# Reading an antibody interface on Fumarase D

An arginine on a short loop between two helices marks this site on Fumarase D from Pantoea. The binder is an antibody Fv, whose residues are labelled VH or VL and numbered sequentially along each chain. The structures are computed rather than measured, so read every binding effect as a prediction too.

Target: MSTNHDDKLANILMGEAIMALLEQGSPVYAEQVKAKLLAMAASERSAIRKQACLRAIDELPGADPRNAAPESDSTVH

Starting design: VH: QVQLVQSGAEVKKPGASVKVSCKASGHTVLKSFLHWVRQAPGQGLEWMGFILMNYNAIKYNEKFKGKATMTSDTSASTAYMELSSLRSDDTAVYYCAREGDDSNAFGYWGQGTTVTVSS VL: DIVMTQSPSTLSASVGDRVTITCKASQSIDKDLAWYQQKPGKAPKLLISDASTLQSGVPSRFSGSGSGTEFTLTISSLQPDDFATYFCQQAYPDLSTFGQGTKLEIK

The predicted pose of the binder on its target:
């Protein structure tokens, strides 16, 4: 269940993902940001921040799971 | 409230494959990290990896890469783990487990699926 | 990989005893430590998360402490329902590792 605090944290984590991609010289498209947020969630020690990463992914425009090719051995990024 | 129900016991011969299922119910289970843990007879617990079903995000313990394949059917709220090329040392109870609501520890566990591999 | 080492491997005790089980990590895991109870033929049950946070429905006689590399599970007054095997876990999300277990038996 989300709160106003959870919404703020999701926006902060979105910003962190974008900044990390920029620092790497990577493209900042929805796919790249989603992959970064998934990697952040997978390595996140805080349950609250982990769930906020997943919430941030759900807020990304245009991301449709049906358009992503599933991979049985893909890593979390 | 949160419940994980696993498929029944399996007896297999060496070289066969087995697919264990874990049906999840309860709020937000699809967005939660679902882990697989094995326990050989008289032994401790061994983490095999996780799947995040809603995003098909998977991480394997390196020890089980090539042995285990995790998949899911999100419409059925069910995760699967397939073990290939079974050997006698694959005999174990296989658990699915979900992280708790407030921590990364495993707060919810399936009842376990016993897989026995014997000649 | 982080190796989790429990001691003792087997502990004999009587009802009413205070018991302590120790878990050591091969490198610092901060407070990312969980404790589980498992009875024969049953799945593990989470007792404590984050080294010291008691889970809902777990009796208050259970407590956990420690940080870094050394952690303890304490049962202040042992009850008949407490005879089981106890596991620690480093609950780091990328790679999880369990201790080998401590069997708590009736003396």
């Amino acid at each position: 269940m989300s709160t106003n605090h959870d919404d703020k944290l999701a926006n902060i984590l979105m910003g962190e993902a974008i900044m990390a991609l920029l620092e790497q010289g990577s493209p900042v498209y929805a796919e790249q940001v989603k992959a970064k947020l998934l990697a952040m969630a997978a390595s996140e020690r805080s349950a609250i921040r982990k769930q906020a990463c997943l919430r941030a992914i759900d807020e990304l425009p245009g991301a449709d799971p049906r358009n992503a090719a599933p991979e049985s051995d893909s890593t979390v990024h | 409230q949160v419940q994980l129900v696993q498929s029944g016991a399996e007896v297999k011969k060496p070289g066969a494959s087995v697919k264990v299922s874990c049906k999840a119910s309860g709020h937000t289970v699809l967005k939660s990290f679902l882990h697989w843990v094995r326990q050989a007879p008289g032994q401790g617990l061994e983490w095999m990896g996780f799947i995040l079903m809603n995003y098909n995000a998977i991480k394997y313990n390196e020890k089980f890469k090539g042995k285990a394949t995790m998949t899911s059917d999100t419409s059925a709220s069910t995760a699967y783990m397939e073990l290939s090329s079974l050997r006698s040392d694959d005999t174990a109870v296989y658990y699915c487990a979900r992280e708790g609501d407030d921590s990364n520890a495993f707060g919810y566990w399936g009842q376990g699926t016993t897989v026995t591999v014997s000649s | 990989d982080i190796v989790m080492t429990q001691s003792p491997s087997t502990l004999s005790a009587s009802v009413g005893d205070r018991v302590t089980i120790t878990c050591k990590a091969s490198q610092s895991i901060d407070k990312d430590l969980a404790w589980y109870q498992q009875k024969p033929g049953k799945a593990p049950k989470l007792l404590i998360s984050d080294a010291s946070t008691l889970q809902s429905g777990v009796p208050s006689r259970f407590s956990g402490s420690g940080s870094g590399t050394e952690f303890t599970l304490t049962i202040s007054s042992l009850q008949p329902d407490d005879f089981a095997t106890y596991f620690c876990q480093q609950a780091y999300p990328d790679l999880s590792t369990f201790g080998q277990g401590t069997k708590l038996e009736i003396k």

At the start, that arginine, target Arg45, lies against VL Tyr92 and forms salt bridges with VL Asp30 and Asp32. On the neighbouring helices, VH Glu99 pairs with target Lys50, VH Lys31 pairs with target Asp58, and other VH side chains meet nonpolar surface.

## VH Ala57Tyr

VH Ala57, in the binding loop CDR-H2, only grazes target Val76. It seems from the prediction that the tyrosine mutant binds more strongly than the start, making it the best design so far. The ring rests on target Leu38 and Ala42, probably burying nonpolar surface that a methyl group cannot reach.

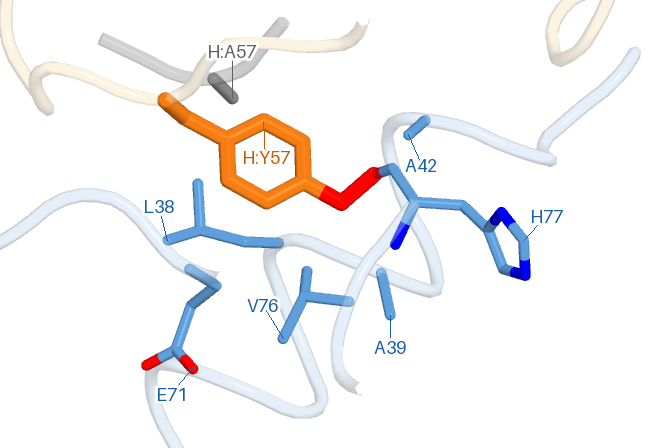
VH Ala57Tyr is shown with the old side chain gray, the new one orange, and target residues, including Leu38, Ala42 and Val76, blue. Only one of the repeated predictions is pictured each time, with dashes for its possible hydrogen bonds; the text goes by what most predictions agree on, which may be fewer bonds.

## VH Tyr57Val/Lys59Ala

VH Tyr57 covers target Leu38 and Ala42, while VH Lys59 has no lasting contact. This mutant looks like a step backward in predicted binding. The binder shifts, and valine keeps Leu38 but misses Ala42. Its shorter reach is a likely cause, though the edits are not separated.

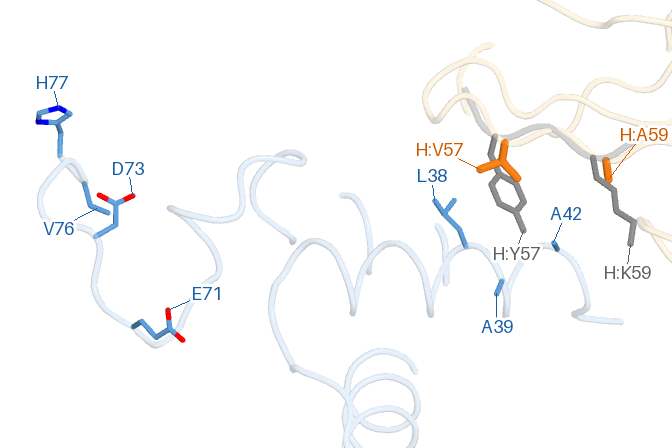
VH Tyr57Val/Lys59Ala is shown near target Leu38, Ala39 and Ala42.

## VH Tyr57Asn/Ile58Val

The same tyrosine on target Leu38 and Ala42 now changes alongside VH Ile58, which has no steady partner. With these edits, the complex is predicted to form less readily. In a shifted pose, asparagine merely brushes Leu38, and VH Tyr55 leaves target Pro65. A small polar amide probably covers this nonpolar patch poorly.

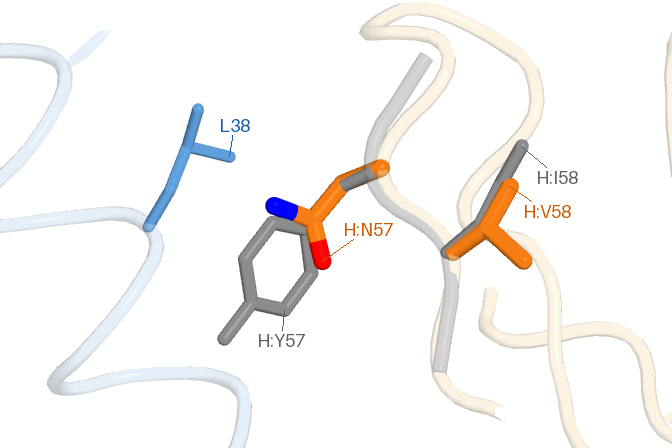
VH Tyr57Asn/Ile58Val appears beside target Leu38, with the old binder overlaid on the new pose.

## VH Thr28Gly/Ser32Tyr

Neither VH Thr28 nor VH Ser32, both in CDR-H1, consistently touches the target. The mutant gives a predicted affinity gain, and both edits carry forward.

VH Tyr32 lies against target Gln51, and VH Gly28 skims target Glu71 and Ser72. As the binder moves, VH Phe50 meets target Ala42 and VH Tyr55 leaves target Pro65. The new ring may supply useful packing, while glycine may let the loop settle differently.

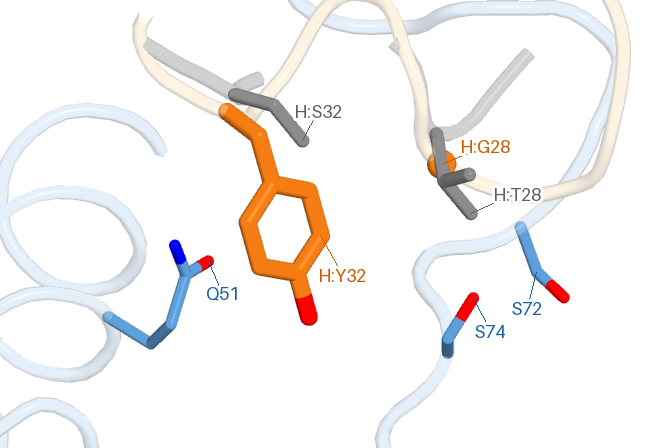
VH Thr28Gly/Ser32Tyr appears with target Gln51, Ser72 and Ser74, with the old binder overlaid on the new pose.

## VH Phe33Leu

VH Phe33 sits against target Ala41, Ala42 and Lys50, spanning both helices. In the model, the leucine mutant seems to bind less strongly than the best design so far. The pose changes, bringing VL Asp94 against target Ser43, but leucine only grazes Lys50. Being hydrophobic is apparently not enough here without the breadth of a ring.

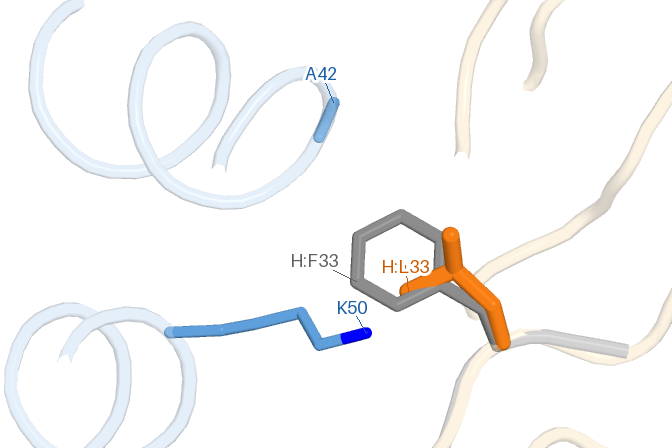
VH Phe33Leu appears with target Ala42 and Lys50, with the old binder overlaid on the new pose.

## VH Lys31Arg/Asn104Phe

VH Lys31 now only brushes target Gln51, Leu54 and Asp58. VH Asn104, in CDR-H3, hydrogen-bonds to target Lys50 and the backbone of Glu44 and Arg45. Honestly, the prediction for this mutant looks like a setback.

In the altered pose, arginine makes a backbone hydrogen bond to Gln51, leans on Leu54 and pairs with Asp58. Phenylalanine lies against Glu44 and Arg45, while VL Pro93 loses Arg45. Giving up asparagine's hydrogen bonds probably costs more than the new contacts return.

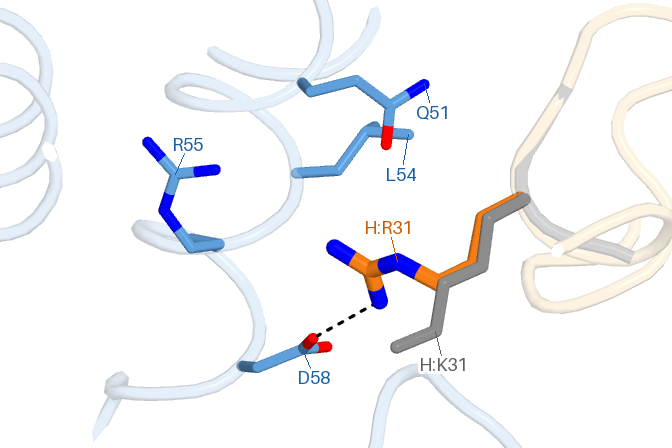
VH Lys31Arg appears with target Gln51, Leu54, Arg55 and Asp58, with the old binder overlaid on the new pose.

## VH Leu52Pro/VL Asp32Lys

VH Leu52 rests on target Leu54, and VL Asp32 forms a salt bridge with target Arg45. After these edits, the complex is expected to form far less readily.

Proline loses the Leu54 contact and may distort CDR-H2. Lysine hydrogen-bonds to the backbone of Arg45, but the binder shifts and VL Asp30 loses its salt bridge too. New packing on target Ala39 and Ser43 apparently cannot compensate, and either edit could dominate.

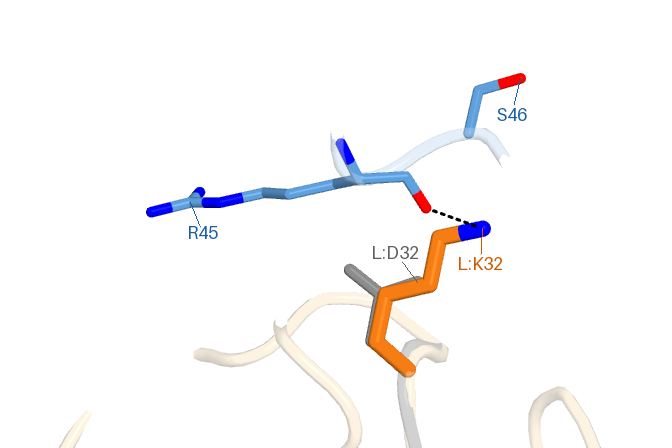
VL Asp32Lys appears with target Arg45 and Ser46, with the old binder overlaid on the new pose.

## VH Asn54Ala/Tyr55Trp

VH Asn54 has no steady partner. VH Tyr55 touches target Lys34, Leu38 and Ile57, and hydrogen-bonds to Asp58 and the backbone of Leu54. The result is a gain in predicted affinity, so both edits join the best design so far.

The pose adjusts, and tryptophan covers Leu38, Leu54 and Ile57, while alanine makes no lasting contact. The larger ring may bury enough hydrophobic surface to outweigh the lost hydrogen bonds, although alanine could contribute through loop shape.

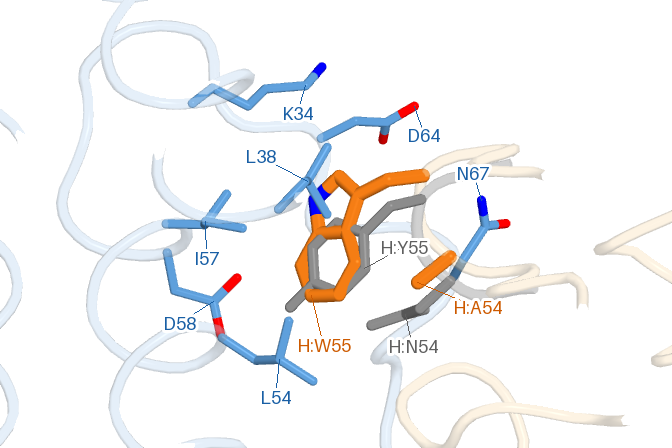
VH Asn54Ala/Tyr55Trp is shown near target Lys34, Leu38, Leu54, Ile57 and Asp58.

## VH Gly26Gln/Gly28Arg

VH Gly26 skims target Ser72, and VH Gly28 now has no consistent contact. It seems that this mutant has about the same predicted binding strength as the best design so far, and it is not kept. Glutamine grazes target Asp73 and arginine grazes target Glu71, probably too loosely to matter. Nearby opposite charges do not guarantee a salt bridge.

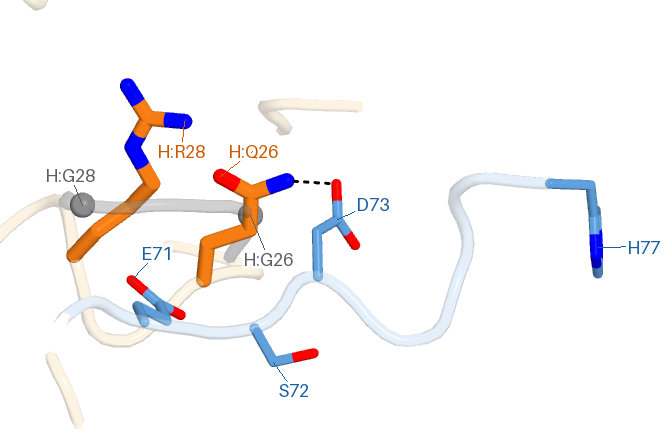
VH Gly26Gln/Gly28Arg is shown near target Glu71, Ser72 and Asp73.

## VH Tyr57Lys

VH Tyr57 still lies across target Leu38 and Ala42. The lysine mutant looks like a step down in computed affinity. The binder moves, leaving lysine in faint contact with target Leu38, Ala39 and Ala42. Length alone appears insufficient, since a flexible, charged chain lacks the ring's flat face.

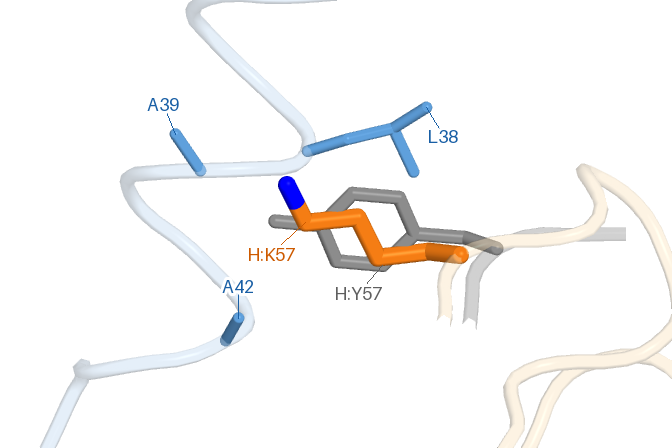
VH Tyr57Lys is shown beside target Leu38, Ala39 and Ala42.

## VH Leu30Asn/Tyr32Thr

VH Leu30 touches target Asn67, and VH Tyr32 rests on target Gln51. With both replaced, the complex is predicted to form less readily. Neither new side chain holds a contact, so lost packing is a plausible cause, though this pair alone cannot say which loss matters.

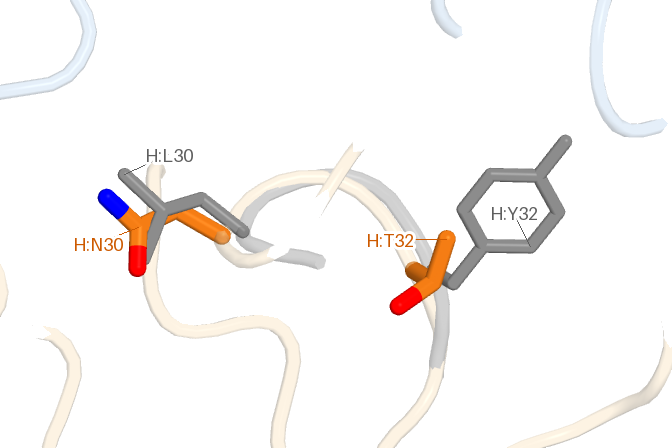
VH Leu30Asn/Tyr32Thr appears with the old binder overlaid on the new pose and no target residue close enough to draw.

## VH Tyr57Ala

This edit returns VH Tyr57, seated on target Leu38 and Ala42, to its starting identity. The outcome is a predicted affinity loss. Alanine scarcely reaches Leu38, although VH Trp55 picks up target Lys34. The tyrosine therefore seems to remain useful even with tryptophan nearby.

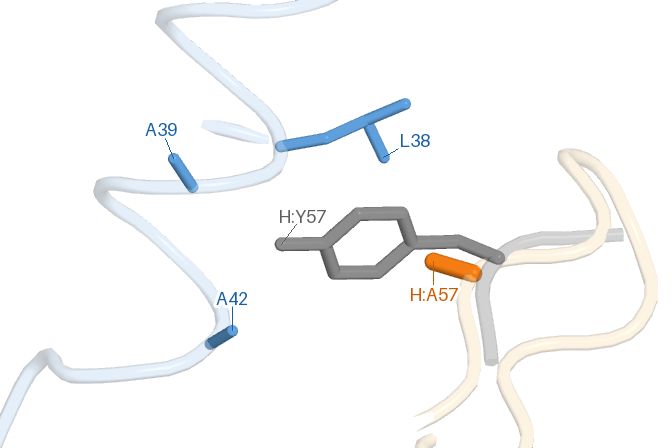
VH Tyr57Ala is shown beside target Leu38, Ala39 and Ala42.

## VH Phe33Tyr/Leu52Pro

VH Phe33 contacts target Ala41, Ala42 and Lys50, while VH Leu52 meets target Leu54. The modelled mutant seems to bind far less strongly than the best design so far. Its placement is too uncertain for contacts to explain why. The added hydroxyl might crowd the interface, or proline might strain the loop.

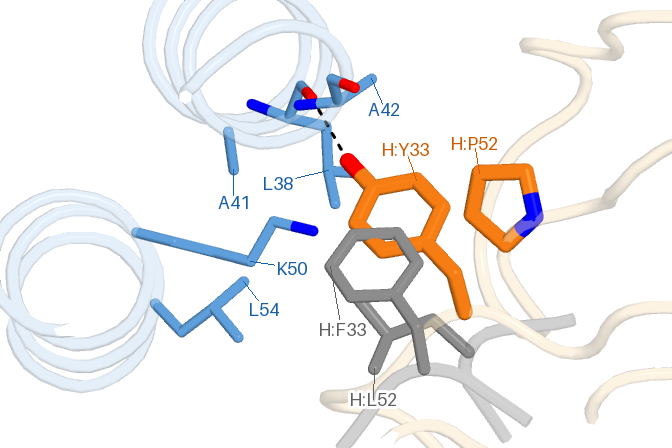
VH Phe33Tyr/Leu52Pro is shown with target Leu38, Ala41, Ala42, Lys50 and Leu54.

## VH Ala54Asp/VL Tyr92Asp

VH Ala54 has no lasting contact, whereas VL Tyr92, in CDR-L3, lies against target Arg45. Honestly, this mutant looks like a large step backward in predicted binding.

VL Asp92 gains a salt bridge with Arg45 and VH Asp54 touches target Pro65, so the new contacts do not explain the drop. Losing the ring against arginine may be costly, as may stripping water from either new carboxylate.

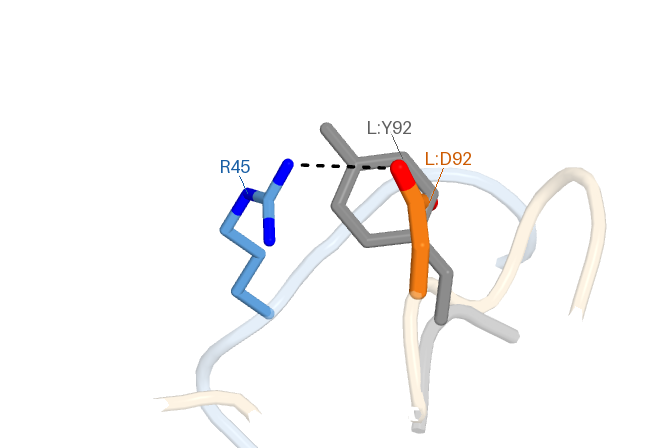
VL Tyr92Asp appears beside target Arg45, with the old binder overlaid on the new pose.

## VH Leu30Thr

VH Leu30, which leans on target Asn67, now changes alone. The complex is expected to form about as readily as before, and leucine stays. Threonine loses Asn67, and in the shifted pose VH Leu52 leaves target Leu54. Both contacts appear dispensable here, hinting that the earlier VH Leu30Asn/Tyr32Thr loss owes more to removing tyrosine.

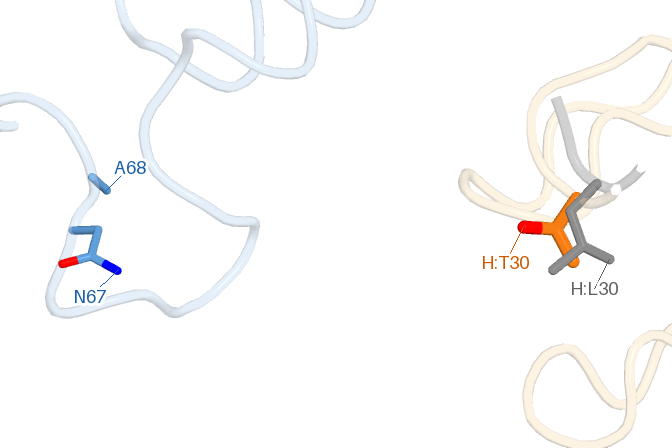
VH Leu30Thr is shown near target Asn67 and Ala68.

## VH Lys31Glu/VL Asp30Lys

In the best design so far, VH Lys31 forms a salt bridge with target Asp58, and VL Asp30 lightly touches target Arg45. Reversing both charges gives a large predicted affinity loss.

Glutamate loses the bridge and only brushes target Gln51 and Leu54, while lysine presses a positive charge against Arg45. The binder shifts, and VH Tyr57 loses target Ala42. Mismatched charge is the likely cause, at either site or both.

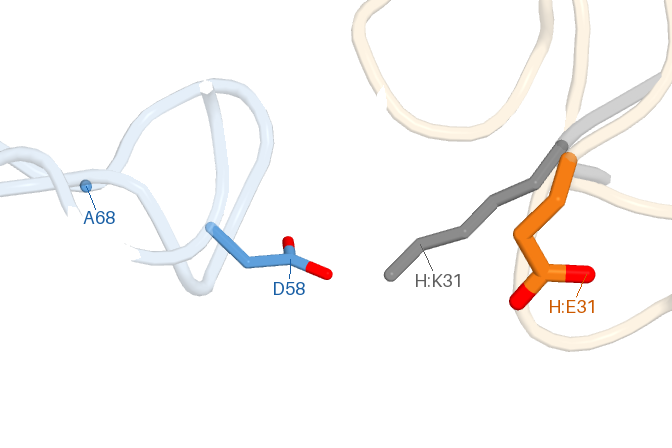
VH Lys31Glu is shown near target Asp58 and Ala68.

## What the predictions favor

The best design overall carries VH Thr28Gly/Ser32Tyr/Asn54Ala/Tyr55Trp/Ala57Tyr. It is predicted to bind far better than the start, with moderate confidence in the modelled interface.

Final design: VH: QVQLVQSGAEVKKPGASVKVSCKASGHGVLKYFLHWVRQAPGQGLEWMGFILMAWNYIKYNEKFKGKATMTSDTSASTAYMELSSLRSDDTAVYYCAREGDDSNAFGYWGQGTTVTVSS VL: DIVMTQSPSTLSASVGDRVTITCKASQSIDKDLAWYQQKPGKAPKLLISDASTLQSGVPSRFSGSGSGTEFTLTISSLQPDDFATYFCQQAYPDLSTFGQGTKLEIK

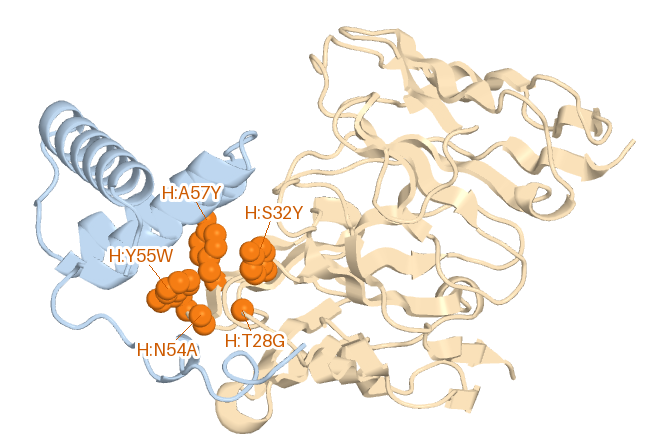
The whole final complex is shown with the target pale blue, the binder pale orange and side chains that differ from the start as orange spheres.

Along the target's helices, the predictions favor broad aromatic side chains. The clearest cases are VH Tyr57 on target Leu38 and Ala42, and VH Phe33 on target Ala41, Ala42 and Lys50, each tested alone. VH Trp55 on target Leu38, Leu54 and Ile57, and VH Tyr32 on target Gln51, fit the pattern, though their support comes from paired edits.

Around those rings, the favored design matches the target's polar groups. Target Arg45 receives an acid from VL Asp32 and a ring from VL Tyr92. VH Lys31 pairs with target Asp58, the unedited VH Glu99 pairs with target Lys50, and VH Asn104 hydrogen-bonds to the target loop's backbone. VH positions 26, 28 and 30 tolerate some change.

The predictions argue against replacing the rings at VH 33 and 57 with smaller or more flexible side chains. With less certainty about each individual edit, they also disfavor proline at VH 52, phenylalanine at VH 104, aspartate at VH 54 or VL 92, and like charges facing target Arg45 or Asp58.